Designing a nanobody against a Micrococcales response regulator

The surface this nanobody covers, on a two-component system response regulator from Micrococcales, takes in helices, a short stretch of strand and loops at both ends of the chain. It mixes hydrophobic side chains with charged ones.

Target sequence: MADREVELTAREFALLEAFVEHPEQVLSREQLLGMVWDMDFDPGSNVVDVFVRSLRSKIGSERIVTVRGVGYRLRG

Starting nanobody: DVQLVESGGGLVQPGGSLRLSCAASESISGVRFMAWYRQGPGEQRELVAVIFDPPRAVYADSVKGRFTISRDNAKNMVYLLMSNLRPEDTAVYYCNRENEPPWGQGTQVTVSS

All structures and outcomes here are model predictions, plausible but never checked by measurement. Numbering runs sequentially along each chain, with no antibody scheme. Mutations are always in the binder, and each trial is compared with the parent sequence, the best design so far. At the start, the model cannot place the nanobody reliably.

Trial 1. What do P54N in CDR2 and E100A in CDR3 do?

Result: Predicted affinity is higher, and both mutations enter the parent sequence. The binder now settles into place, with N54 hydrogen bonding to the backbone of target I59, which a proline side chain cannot do. A100 makes no lasting contact, but neither mutation is tested alone.

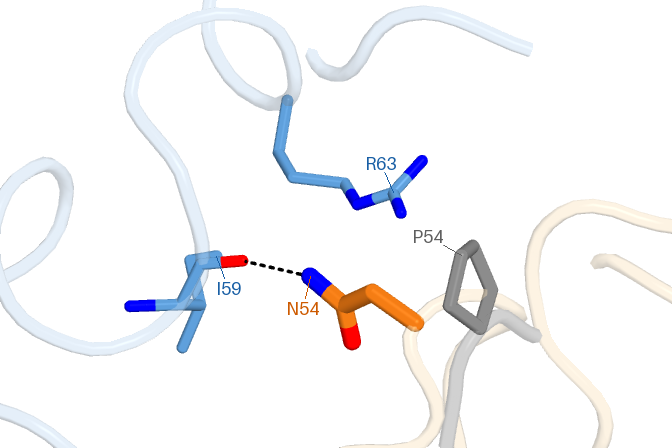
P54N with target I59 and R63; close-ups show the old side chain in gray, the new in orange and target residues in blue. Throughout, dashed lines are the polar contacts of just the one model drawn; some don't hold up in repeat predictions, and the text doesn't count them.

Trial 2. How does CDR2 respond to F52M, R56M, A57Y and V58L?

Result: Predicted affinity is about the same, so the parent sequence stays. M52 keeps target R63 but loses L16 and I59, M56 gives up a hydrogen bond to target K58's backbone, and L58 loses target F13. New contacts, including Y57 against target D3, R4 and E5, may compensate.

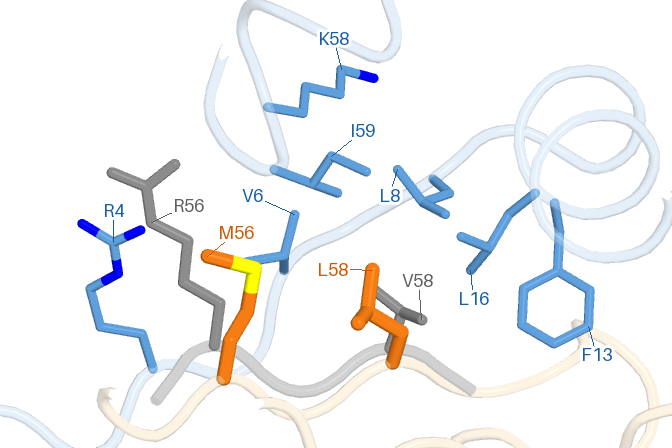
R56M and V58L with target V6, L8, F13, L16, K58 and I59.

Trial 3. What follows from P55E and A57V in CDR2?

Result: The predicted effect is neutral, and neither is kept. Where proline only grazed target R4, E55 forms a backbone hydrogen bond with it. V57 retains alanine's backbone bonds to target R4 and V6, a strand-like pairing that needs no particular side chain.

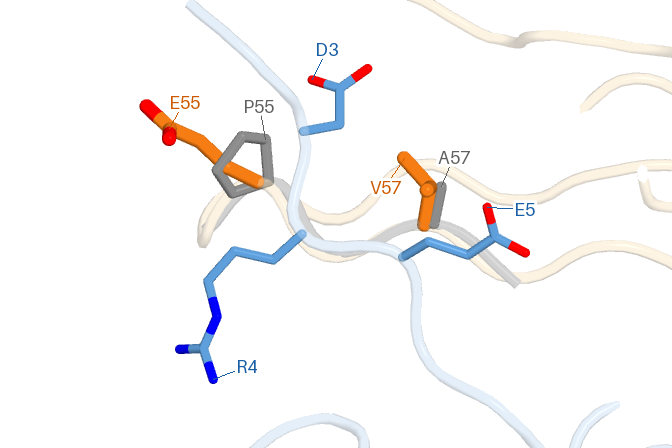
A57V and P55E with target D3, R4 and E5.

Trial 4. What happens with R32K in CDR1?

Result: By the model, binding is about as likely, and R32 stays. Arginine hydrogen bonds to the backbone of target G76 but sits near the like charges of target R63 and R75. Lysine, still positive, merely brushes R63 and G76, perhaps shedding some repulsion along with the bond.

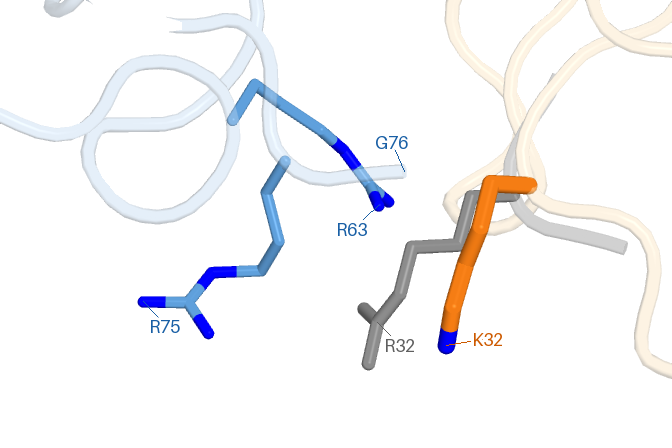
R32K with target R63, R75 and G76.

Trial 5. How do F52Y and N54S in CDR2 fare with E98D in CDR3?

Result: Predicted affinity is far lower, and all are discarded. The model no longer finds a dependable placement. F52 had rested against target L16, I59 and R63, where an added hydroxyl may fit poorly, and serine may not reach N54's partner, target I59. E98 had hardly any contact, but the cause cannot be isolated.

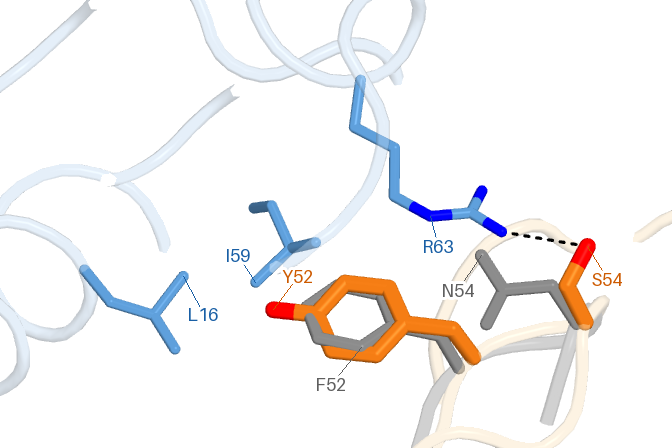
F52Y and N54S with target L16, I59 and R63.

Trial 6. What does R32S do in CDR1?

Result: The predicted effect is positive, and S32 joins the parent sequence. Serine hydrogen bonds to target R63 and the backbone of R75 while still touching G76. A small hydroxyl side chain plausibly suits this spot because it bonds to the arginines without bringing a like charge close.

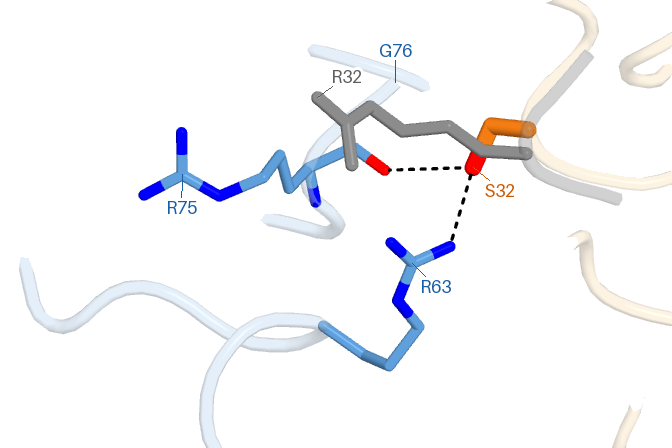
R32S with target R63, R75 and G76.

Trial 7. What comes of S32N in CDR1 with F52L, R56N and Y59F in CDR2?

Result: This variant is less likely to bind, by the model, and is dropped. N32 trades serine's bonds for one to target G76's backbone, and L52 loses target L16 and I59. N56 bonds to target R4 but leaves K58 and I59, while F59 still meets target E5. Withdrawal from I59, which binder N54 also releases, may contribute.

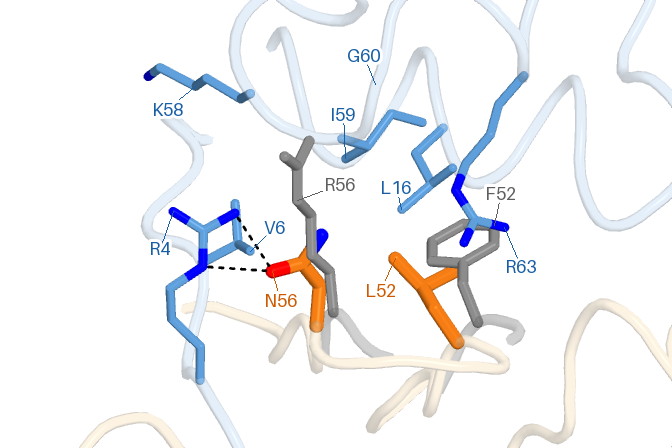
R56N and F52L with target R4, V6, L16, K58, I59 and R63.

Trial 8. What about V58M in CDR2 and N99V in CDR3?

Result: Predicted affinity hardly moves, and the parent sequence stands. M58 fills valine's hydrophobic patch of target V6, L8, F13 and L16 and extends to I59. V99 keeps target P23 but loses V20 and the hydrogen bond to E21's backbone, so gain and loss may cancel.

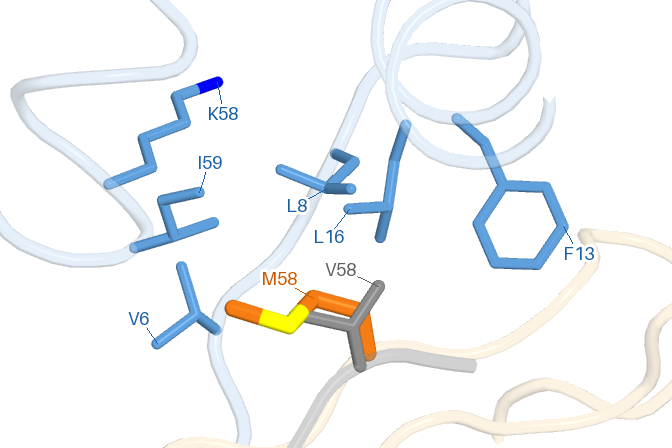
V58M with target V6, L8, F13, L16 and I59.

Trial 9. What is the effect of S32R in CDR1 with R56H in CDR2?

Result: The predicted effect is neutral, and neither is adopted. This time R32 finds a salt bridge with target E24, which may offset losing serine's bond to R63. H56 loses the bond to target K58 but still covers V6 and I59, and adds R4.

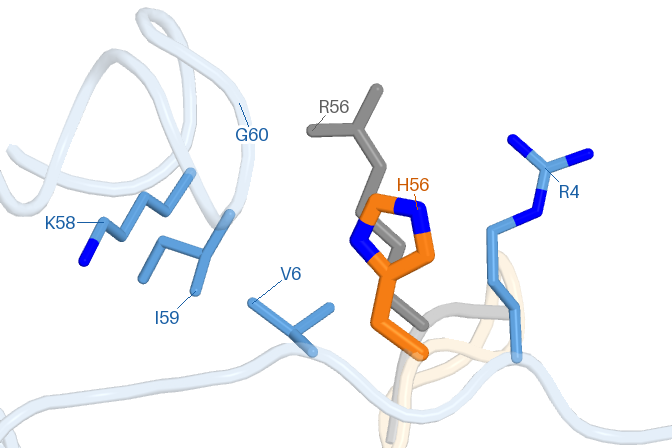
R56H with target R4, V6, K58 and I59.

Trial 10. How do S32L, A57Y and E98I, one in each CDR, fare?

Result: The model finds binding about equally likely, so the parent sequence is unchanged. L32 replaces hydrogen bonds with nonpolar contact against target R75 and G76, and I98 leans on target P23. Y57 preserves the backbone pairing with target R4 and V6, again suggesting a tolerant position.

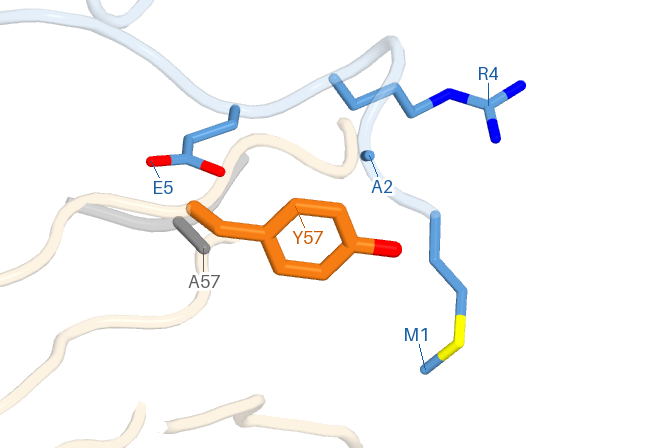
A57Y with target M1, A2, R4 and E5.

Trial 11. What do F33Y in CDR1 and D53T in CDR2 do?

Result: Predicted affinity is lower, and both are rejected. Y33 touches target V20 and L74 as phenylalanine did, while T53 turns a salt bridge with target R63 into a hydrogen bond. The lost charge pair is the visible suspect, though tyrosine's hydroxyl beside hydrophobic residues could also cost something.

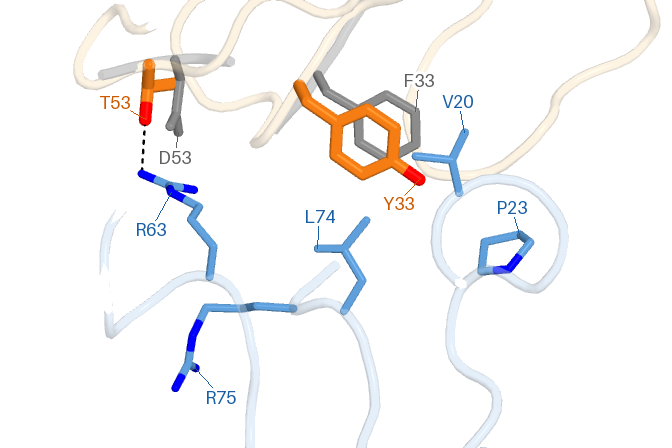
F33Y and D53T with target V20, P23, R63 and L74.

Trial 12. What follows from A57D in CDR2 and E98R in CDR3?

Result: By the model, this design is more likely to bind, and it becomes the parent sequence. D57 keeps the backbone pairing and adds a salt bridge with target R4. R98 rests on target P23, which glutamate only skimmed. Either could account for the gain.

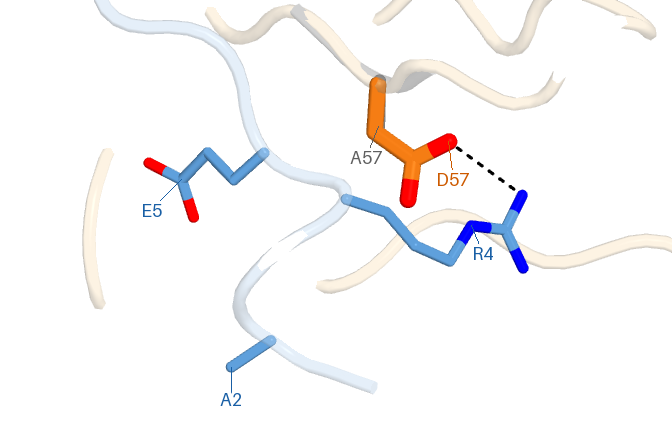
A57D with target A2, R4 and E5.

Trial 13. What happens with S32I in CDR1 plus P55A and R56G in CDR2?

Result: The predicted effect is negative, and none is kept. I32 contacts target R63, R75 and G76 without serine's hydrogen bond, and A55 loses proline's contact with target R4. G56 has no side chain to cover target V6 and I59 or bond to K58. Leucine at 32 was tolerated, so the stripped CDR2 seems the likelier cause.

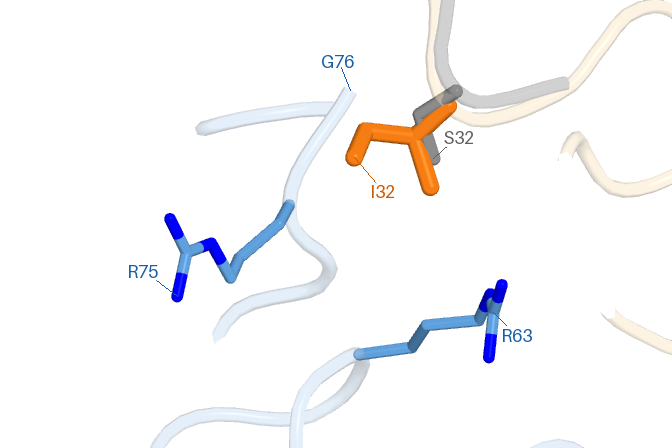
S32I with target R63, R75 and G76.

Trial 14. How does CDR2 take F52L with P55Q?

Result: Predicted affinity is lower, so the parent sequence remains. L52 holds target I59 but loses R63, and Q55 scarcely reaches target R4. A flat ring may span I59 and the arginine's stem better than branched leucine, although F52L is never tested alone.

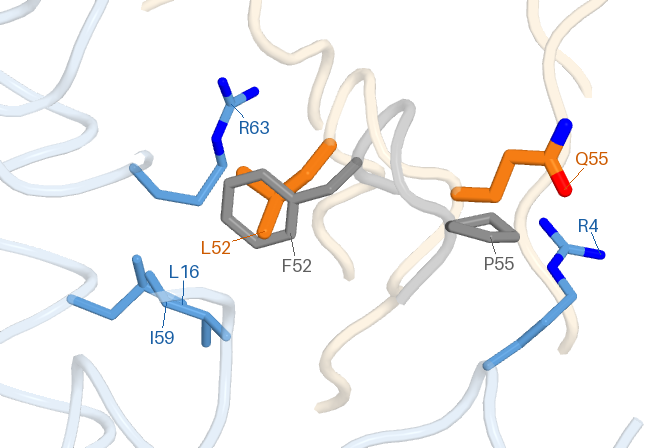
F52L and P55Q with target R4, L16, I59 and R63.

Trial 15. What do S32D and F33I in CDR1 do with R98Y in CDR3?

Result: Predicted affinity is higher, and all three are carried forward. D32 forms a salt bridge with target R63 as binder D53 loses its own. I33 keeps target L74 but leaves V20 and P23, and Y98 covers all of that hydrophobic patch. Binder N99 gains a backbone bond with target V20, so the benefit may be shared.

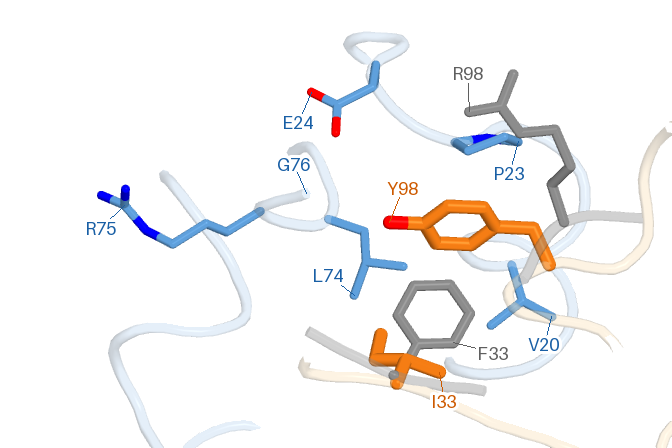
R98Y and F33I with target V20, P23 and L74.

Trial 16. What does N99P do in CDR3?

Result: The model rates the mutant less likely to bind, and N99 stays. Proline, which has no backbone NH, loses the bond with target V20 and shifts from V20 and E21 to P23 and E24. Binder D32 and F52 also lose target R63, suggesting that the disturbance spreads beyond this loop.

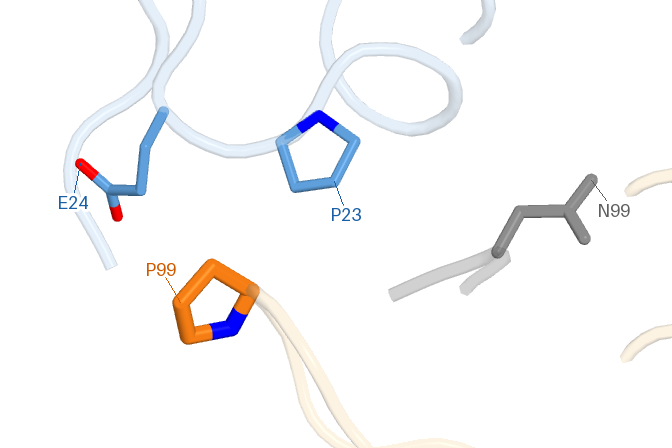
N99P with target P23 and E24, the old binder laid onto the new pose.

Trial 17. And Y98A in CDR3?

Result: Predicted affinity is essentially unchanged, and Y98 is retained. Alanine loses target L74 but still touches V20 and P23, while binder Y37 gains contact with V20. The ring appears dispensable here, which cautions against crediting it with the gain in trial 15.

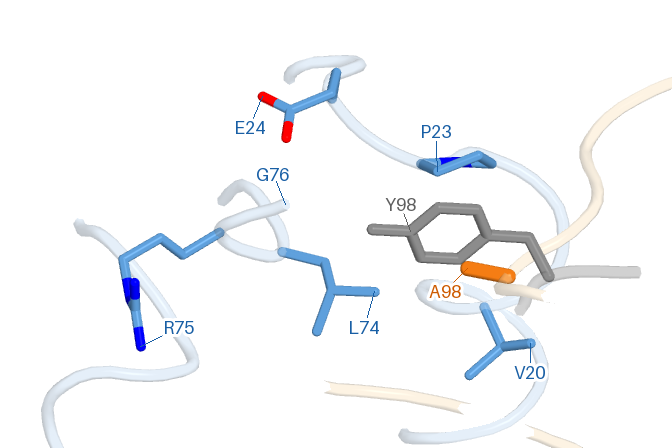
Y98A with target V20, P23 and L74.

Trial 18. What comes of D32K in CDR1 and P55I in CDR2?

Result: The predicted effect is strongly negative, and both are discarded. K32 gives up the salt bridge with target R63 and lies against G76, while I55 makes only glancing contact with target R4. Binder D53 regains its bridge to R63, so the contacts do not readily explain so large a drop.

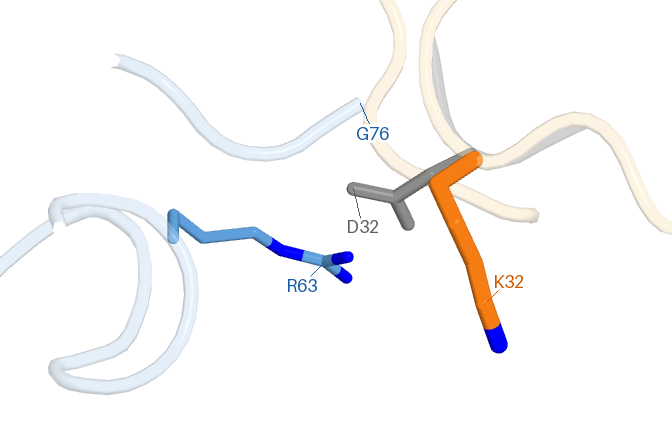
D32K with target R63 and G76.

Trial 19. How do D32K and I33F in CDR1 fare with P55E and D57A in CDR2?

Result: Predicted affinity is higher, and all four are kept. K32 again moves to target G76 as binder D53 takes over R63, and F33 extends from target L74 to V20 and G76. A57 loses the salt bridge with target R4 but keeps the backbone pairing, which E55 extends. D32K thus appears in both a large loss and a gain, so the accompanying mutations evidently matter.

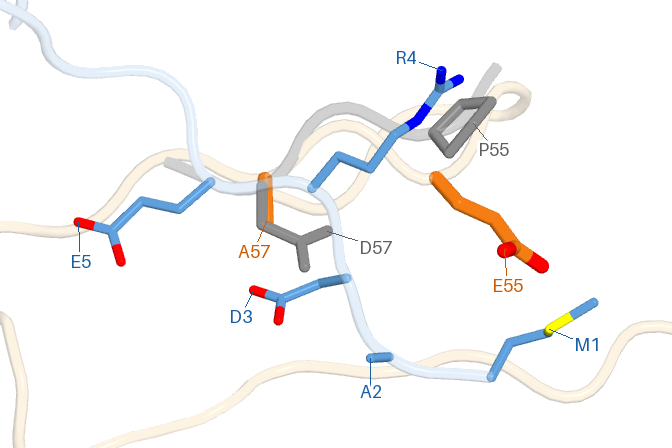
D57A and P55E with target D3, R4 and E5.

This last design is the best overall, and by the model it is far more likely to bind than the start, with a confidently placed interface. Its net mutations are R32K, P54N, P55E, E98Y and E100A.

Final nanobody: DVQLVESGGGLVQPGGSLRLSCAASESISGVKFMAWYRQGPGEQRELVAVIFDNERAVYADSVKGRFTISRDNAKNMVYLLMSNLRPEDTAVYYCNRYNAPPWGQGTQVTVSS

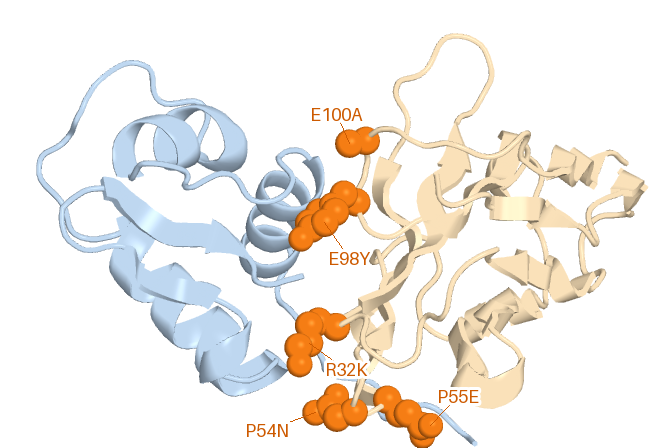
The final complex, with the target pale blue, the binder pale orange and side chains that differ from the start as orange spheres.

The predictions favor a binder whose CDR2 backbone pairs with target R4 and V6, through position 57 and, with glutamate, 55. Position 57 accepts varied side chains. Position 58 suits a hydrophobic one facing target V6 and L8, and 56 one long enough to cover that edge, such as arginine, methionine or histidine. Around target I59 and R63, the model favors F52, N54 and an acidic partner for the arginine, supplied by D53 or D32. Position 32 otherwise depends on its surroundings.

Toward target V20, P23 and L74, the predictions favor a hydrophobic residue at 33 and a backbone free to hydrogen bond at 99, while 98 can be large or small. Framework L47, A60 and K64 add contacts with target F13, E17 and E7, but were never varied.

The clearest thing to avoid is proline at 99. Leucine or tyrosine at 52, glycine or asparagine at 56, alanine, glutamine or isoleucine at 55, and the F33Y and D53T pair also accompany lower predicted affinity, though none of these mutations was tested alone.